Shaping a Nanobody Against the Phosphocarrier Protein HPr

The starting design is a nanobody that lies against HPr, a phosphocarrier protein from Fibrobacterota, using its framework as well as its three CDR loops. Every structure and every effect on binding described here comes from computation, not from measurement.

Target sequence: MITKIFTVSNKLGIHARPAGMIVDITGQAKSDVSIVFEGSKANAKSILNVMMLAIPAGSEVKFEIDGDDEELVVQQLEKLFDDHFNEEPC

Starting nanobody: QLQLVESGGGLVQPGGSLRLSCEASGFTFSNSITGWYRQAPGKQRELVAYITSEGITDYADSVKGRFTISRDNAKNTVYLQMNSLRPEDTAIYYCAKVIIYSDGSNPFYWGKGTPVTVSS

Computed backbone of the complex, before any changes:
């Protein structure tokens, strides 16, 4: 299992579009993927679960990835967060 | 402008039940999602449940089997039926409505909250 914390650095936070980009990665994953924000933990393979966490810009969010492809999944997520979801950065 | 008013909170004994209501007024959008959140004193806000306009629901693990979210479109109201209440369910409960716009934005509109106390 890999645990990784990312900072949400795009100006609009995790709205529907970034949620979909996350699920484009996690939906292809063999690993179980959970997303954790404040008091909530959700299945990161569900776009509705990710979006309804209401994660704002500037937040830290934790991913828990457990499976055979966990290293690939974390690398893909890391690139996505580093690129600010291809949106205007904070 | 969209306004959300929560009601139905109060004091209840462990094992009891409450039904929270979230009534929307002003403009409402058919393509919206309504969620219930809670925040206990000294704790972070927690997503409890949500319901889509299509009737898709999900729940936090801590409330599955005890809480049920539902809607009445004729009354423009979303309900949270809370059964088998525990002291750990004590919190201020907030409803929120999320509207997804074509530009990709999805603002959250928050109610002011209704307090729930579960104690002997």
């Amino acid at each position: 299992m890999i645990t990784k914390i990312f900072t949400v650095s795009n100006k609009l936070g995790i709205h529907a579009r970034p949620a979909g980009m996350i699920v484009d990665i996690t939906g292809q994953a063999k690993s179980d993927v959970s997303i954790v924000f404040e008091g909530s933990k959700a299945n990161a393979k569900s776009i509705l679960n990710v979006m309804m966490l209401a994660i704002p810009a500037g937040s830290e969010v934790k991913f828990e990835i457990d499976g055979d492809d966990e290293e690939l999944v974390v690398q893909q997520l890391e690139k996505l967060f580093d690129d600010h979801f291809n949106e205007e950065p904070c | 402008q969209l306004q959300l008013v929560e009601s139905g909170g109060g004091l209840v004994q462990p094992g009891g039940s409450l039904r929270l209501s979230c009534e929307a007024s002003g403009f409402t959008f058919s393509n919206s999602i309504t969620g219930w959140y809670r925040q206990a004193p000294g704790k972070q806000r927690e997503l409890v449940a949500y319901i889509t306009s299509e009737g898709i629901t999900d729940y936090a693990d801590s409330v599955k089997g005890r809480f049920t979210i539902s809607r009445d479109n004729a009354k423009n109201t979303v309900y949270l039926q809370m059964n088998s209440l525990r002291p750990e369910d004590t919190a201020i409960y907030y409803c929120a409505k999320v509207i997804i716009y074509s530009d990709g934005s999805n603002p959250f509109y928050w109610g002011k909250g209704t307090p729930v106390t579960v104690s002997s």

Residues are numbered sequentially along each chain, not by an antibody scheme. The site centers on a target helix bearing Leu48, Asn49, Met51 and Met52. The binder surrounds Met52 with Ile33, Leu47, Tyr50, Val98 and Phe108. Its CDR2 covers target Leu48 and Asn49, its CDR3 reaches His15, Met51 and Ala54, and its framework runs alongside Glu38 to Ser40. Each variant is built on and compared with the best design so far, called the reference.

The first variant carries G35Q, at a CDR1 glycine that only grazes target Met52. It is expected to be a much weaker binder. No reliable pose emerges, perhaps because glutamine needs room that this position lacks.

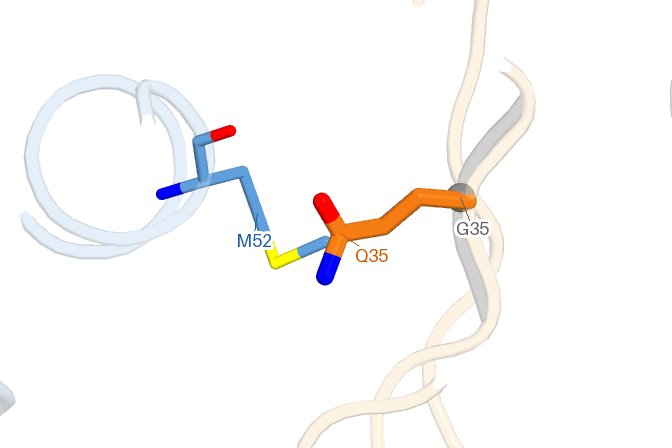
G35Q is laid onto the earlier pose near Met52, with the old side chain gray, the new one orange and target residues blue. Each close-up shows one of several predicted models, with close polar atoms joined by dashes; a bond that most other predictions lack is treated as absent in the text.

Y50N replaces a CDR2 tyrosine that rests on target Leu48, Asn49 and Met52 and hydrogen-bonds to Asn49. The modelled interaction gets stronger, and this variant becomes the reference. Asn50 keeps the hydrogen bond while the pose shifts, bringing binder Tyr37 onto target Ser40 and Met52, and binder Gln44 onto target Lys41, at the cost of some earlier framework contacts. Removing the ring probably lets the nanobody settle into a better fit.

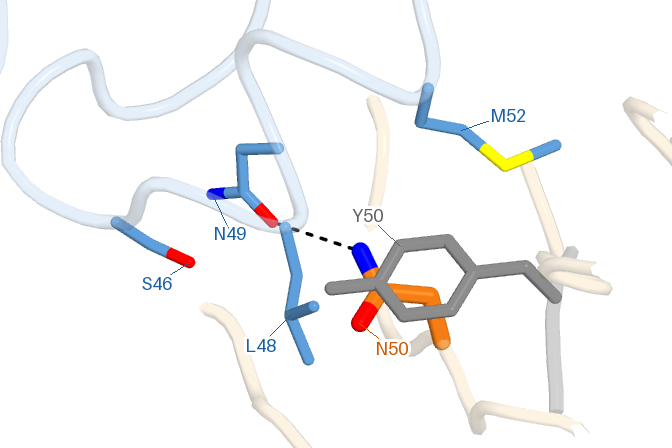
Y50N is shown with target Ser46, Leu48, Asn49 and Met52.

In CDR3, K97R and G104R alter a lysine that brushes target Met52 and a glycine that brushes Leu12 and His15. The pair underperforms in silico. Neither arginine makes more than a glancing contact, and binder Arg45 leaves target Gly39, so the added bulk seems to buy nothing.

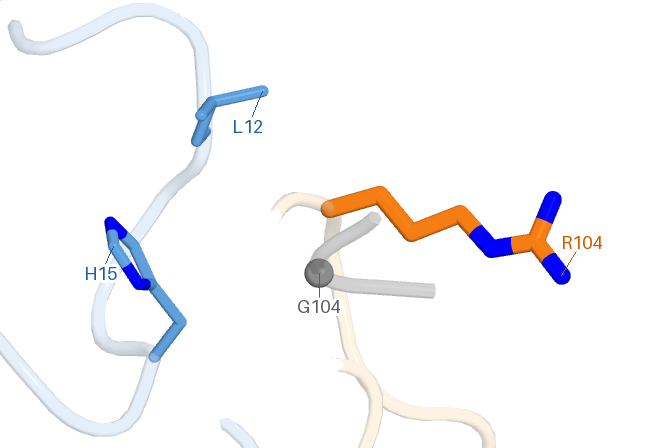
G104R is shown with target Leu12 and His15.

N50A and F108R change the asparagine bonded to target Asn49 and a CDR3 phenylalanine lying on Met52 and Ala54. The calculation disfavors the combination. Ala50 touches target Leu48 but cannot make the side-chain hydrogen bond, while Arg108 bonds to the Met52 backbone and meets Leu53 and Ala54. Binder Arg45 loses its hold on target Glu38 and Gly39. Either swap could be responsible.

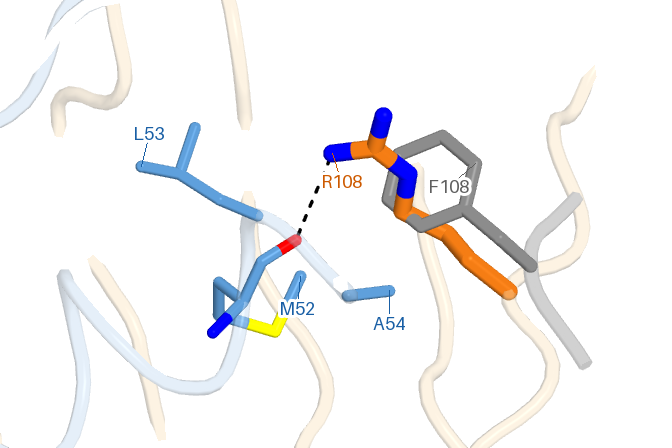
F108R is shown with target Met52, Leu53 and Ala54.

The next variant pairs the same F108R with I99L, at a CDR3 position with no lasting target contact. It is computed to be unfavorable. Leu99 stays out of contact, and Arg108 bonds to the backbone of target Met52 and Leu53. Binder Arg45 loses the same contacts and Ile100 comes off target Met51, losses that may outweigh the new bonds.

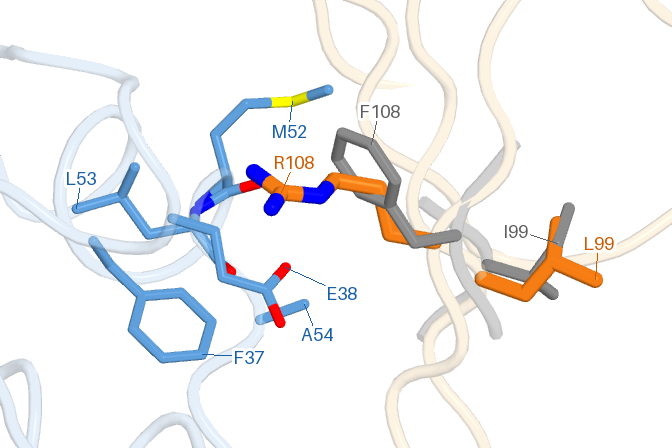
F108R and I99L appear with target Phe37, Glu38, Met52, Leu53 and Ala54.

D58N neutralizes a CDR2 aspartate that hydrogen-bonds to target Ser46 in the reference. The modelled interaction gets weaker. Asn58 bonds to both Ser46 and Asn49, yet binder Arg45 parts from target Glu38 and Gly39. A local gain appears to be paid for elsewhere.

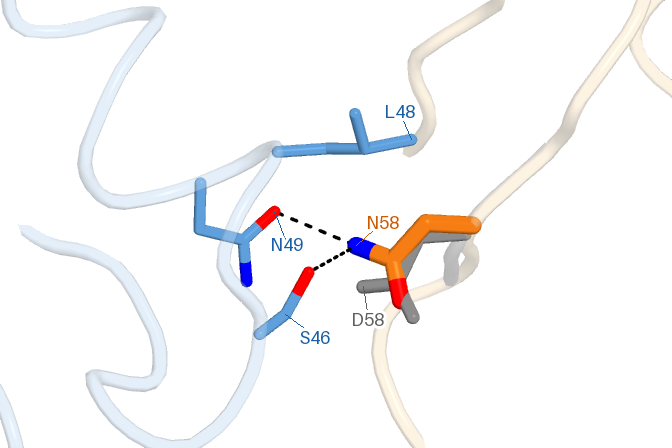
D58N is shown with target Ser46, Leu48 and Asn49.

D58N is then combined with N106L, at a CDR3 asparagine that now only skims target His15 and Ala54. This variant outperforms the reference in silico, and both swaps carry forward. Asn58 bonds as before, Leu106 settles on target Ala54, and binder Arg45 keeps its contacts, although Tyr37 and Leu47 ease off target Met52. Since D58N alone is disfavored, the leucine makes the difference here, plausibly because a nonpolar side chain suits the alanine's methyl group.

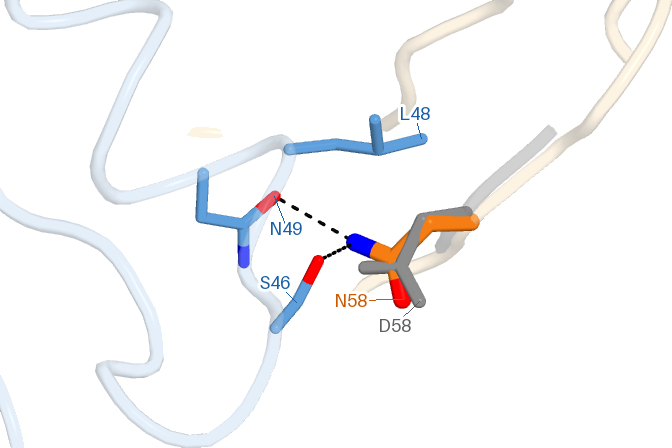
D58N appears beside target Ser46, Leu48 and Asn49.

V98L lengthens a CDR3 valine that sits against target Met52. The swap is strongly disfavored by the calculation. Leu98 meets Met51 instead, while binder Asn50 loses target Met52 and Leu106 loses target Ala54. One extra carbon seems enough to disturb a close fit.

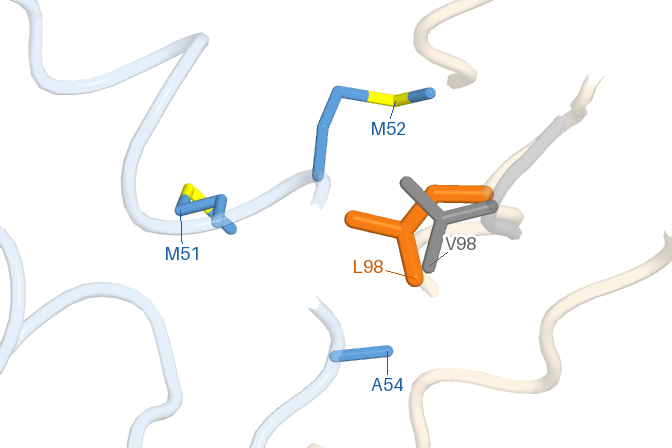
V98L is shown with target Met51, Met52 and Ala54.

E54D shortens a CDR2 glutamate with no regular target partner, and G104K replaces the glycine bordering target His15. The result is expected to be a much weaker binder. Neither new residue engages the target, and binder Arg45 and Leu106 slip off target Gly39 and Ala54, respectively. Losing glycine's flexibility may reshape CDR3, but the contacts hardly explain so large a drop.

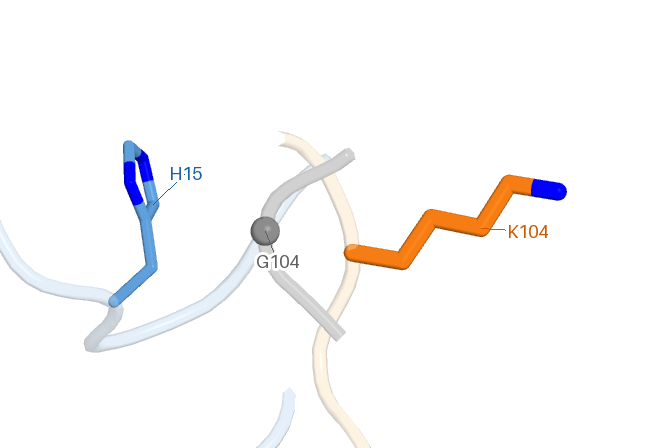
G104K is shown with target His15.

A96T and G104N act on CDR3 residues that lightly touch target Met52 and His15, respectively. Together they underperform in silico. Thr96 still only grazes Met52, while Asn104 gains packing against His15, so the contacts offer no clear reason.

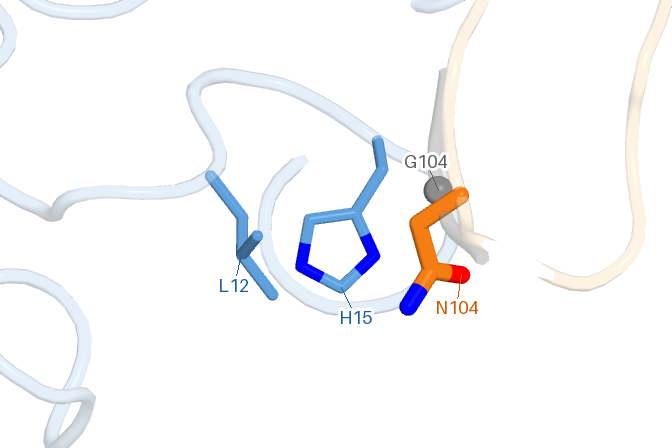
G104N is shown with target Leu12 and His15.

F108R now comes alone, replacing a ring that rests on target Ala54. It is computed to be highly unfavorable. Arg108 lies at a different patch, against target Gly20 and in a salt bridge with Asp24, while binder Ile33, Gln44 and Arg45 all lose contacts. As in the earlier pairings, arginine finds polar partners but seems to unseat the framework in doing so.

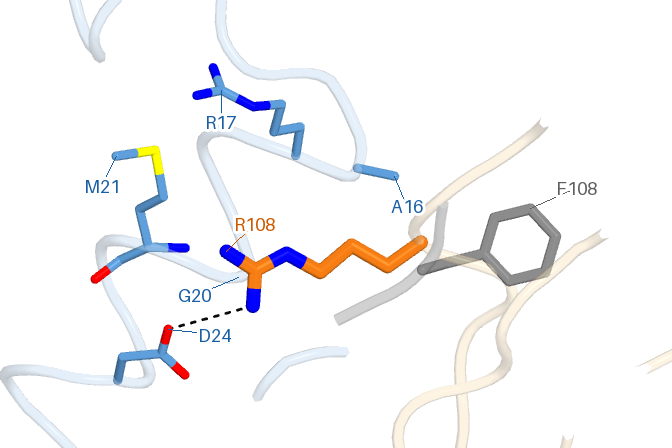
F108R appears with target Gly20, Asp24 and their neighbors, with the old binder laid onto the new pose.

T52N changes a CDR2 threonine lying on target Leu48, and A96K changes the alanine that scarcely reaches target Met52. The calculation favors this variant, which becomes the reference. Asn52 stays on Leu48, while Lys96 lies along Met52 and hydrogen-bonds to its backbone. Binder Tyr37 and Leu47 return to that methionine and Ile56 meets target Leu48, though Asn58 gives up target Asn49. Lysine offers a long nonpolar stem with a donor at its tip, a likely advantage here, but neither swap is tested alone.

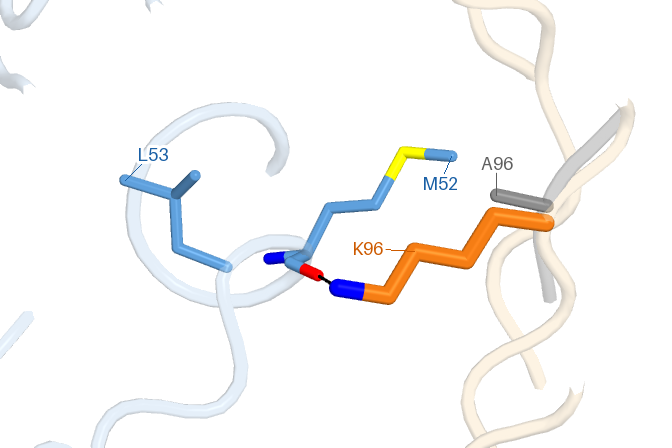
A96K is shown with target Met52 and Leu53.

N50Y restores tyrosine where asparagine bonds to target Asn49 and touches Met52, while L106V shortens the leucine on target Ala54. The modelled interaction gets far weaker. No dependable pose is found. The ring may crowd the helix, and valine may fall short of Ala54.

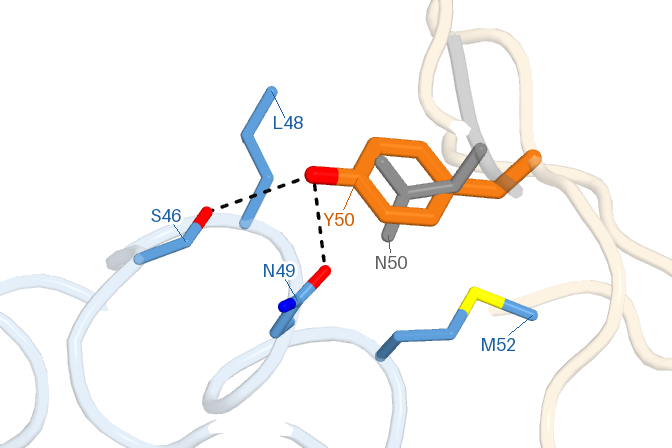
N50Y is shown with target Ser46, Leu48, Asn49 and Met52.

In CDR1, I33E and T34H replace an isoleucine covering target Leu48 and Met52 and a threonine at the fringe of Met52. The variant underperforms by a wide margin in silico. Glu33 touches the same residues and His34 remains peripheral. Although new hydrogen bonds form elsewhere, pressing a charge against nonpolar side chains probably costs more, because the carboxylate must shed water without gaining a partner.

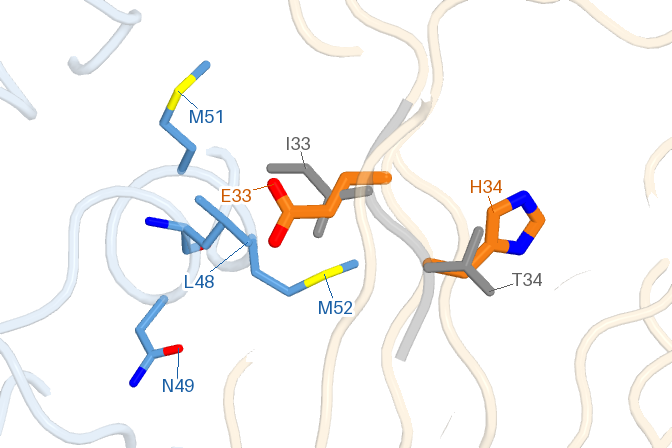
I33E and T34H appear with target Leu48, Asn49, Met51 and Met52.

G35D and G104L give side chains to the glycines that skirt target Met52 and His15. This variant is expected to bind much more weakly. It yields no trustworthy pose, echoing G35Q and suggesting little space at position 35, though the leucine may contribute.

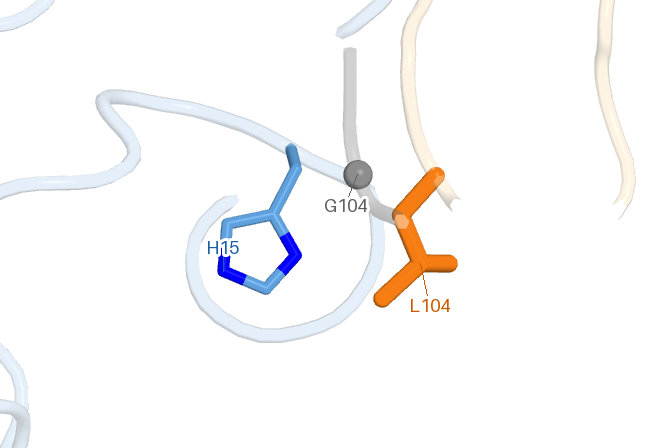
G104L is laid onto the earlier pose near target His15.

N50Y with K96A exchanges the side chains that hydrogen-bond to target Asn49 and the Met52 backbone. The calculation heavily disfavors the pair. The model cannot place the binder with confidence, and the loss of lysine cannot be separated from the return of tyrosine.

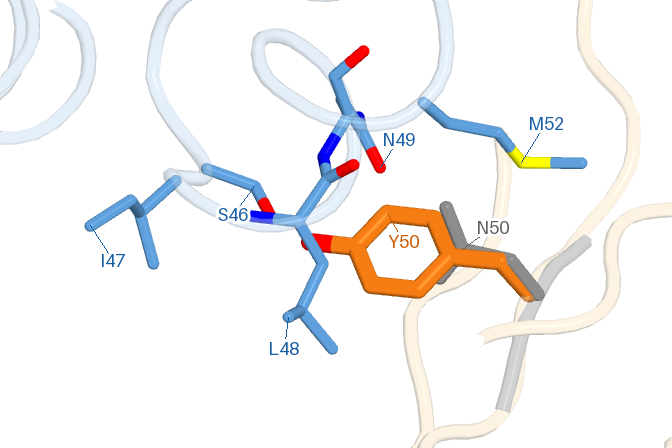
N50Y is laid onto the earlier pose near target Ser46, Ile47, Leu48, Asn49 and Met52.

Another variant joins N50Y to G104Y, at the positions facing target Asn49 and His15. It is computed to be very unfavorable. Tyr50 bonds to target Ser46 and Asn49 and Tyr104 reaches target Leu12, but binder Gln44, Arg45 and Leu47 each lose contacts. Tyrosine at position 50 apparently fits locally while holding the framework out of place.

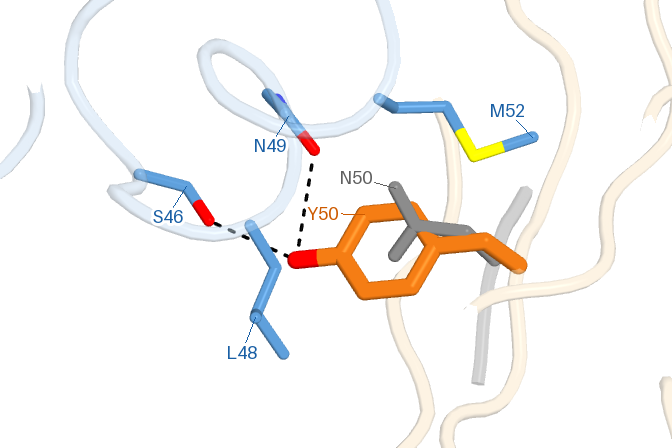
N50Y appears beside target Ser46, Leu48, Asn49 and Met52.

N50Y is also paired with I100A, which trims a CDR3 isoleucine resting on target Met51. The modelled interaction becomes much weaker. No convincing pose results, possibly because crowding at position 50 is compounded by lost nonpolar packing.

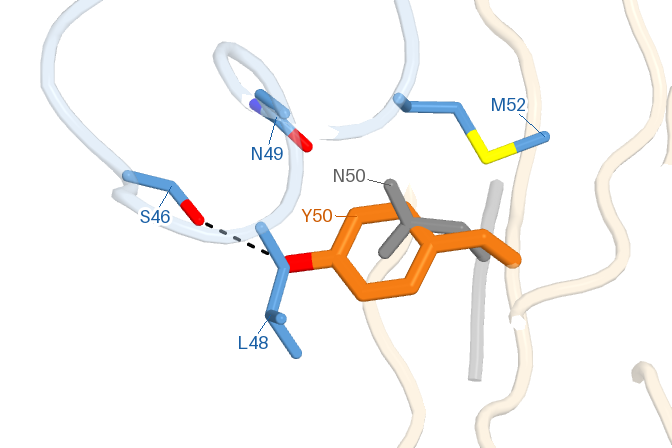
N50Y is drawn with target Ser46, Leu48, Asn49 and Met52.

The best design overall carries Y50N, T52N, D58N, A96K and N106L. It is expected to be a much stronger binder than the start, and its interface is predicted with confidence.

Final nanobody: QLQLVESGGGLVQPGGSLRLSCEASGFTFSNSITGWYRQAPGKQRELVANINSEGITNYADSVKGRFTISRDNAKNTVYLQMNSLRPEDTAIYYCKKVIIYSDGSLPFYWGKGTPVTVSS

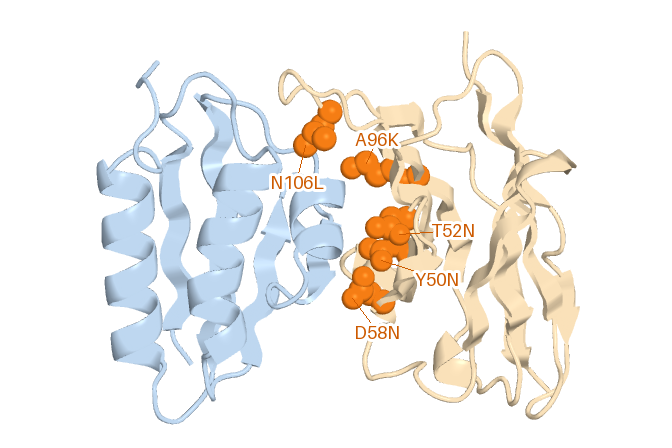
The final complex shows the target in pale blue and the binder in pale orange, with changed side chains as orange spheres.

The predictions favor a binder that closely encloses target Met52, using Ile33, Tyr37, Leu47 and Val98, with Lys96 reaching its backbone. Around this center they favor nonpolar side chains on nonpolar partners: Ile56 on target Leu48, Ile100 on target Met51, and Leu106 and Phe108 on target Ala54. Compact polar residues suit the CDR2 edge, with Asn50 bonding to target Asn49 and, when Leu106 is also present, Asn58 to target Ser46. The framework completes the interface, with Gln44, Arg45 and Leu47 holding the target from Glu38 to Ala42.

The calculations argue against tyrosine at binder position 50, leucine at 98, arginine at 108 and enlarging Gly35. Less certainly, since the swaps come only in pairs, they disfavor a charge at 33 and replacing Gly104. A new hydrogen bond or salt bridge is best judged by what happens to the rest of the modelled interface, especially the packing around the target's Met52 and the seating of the framework.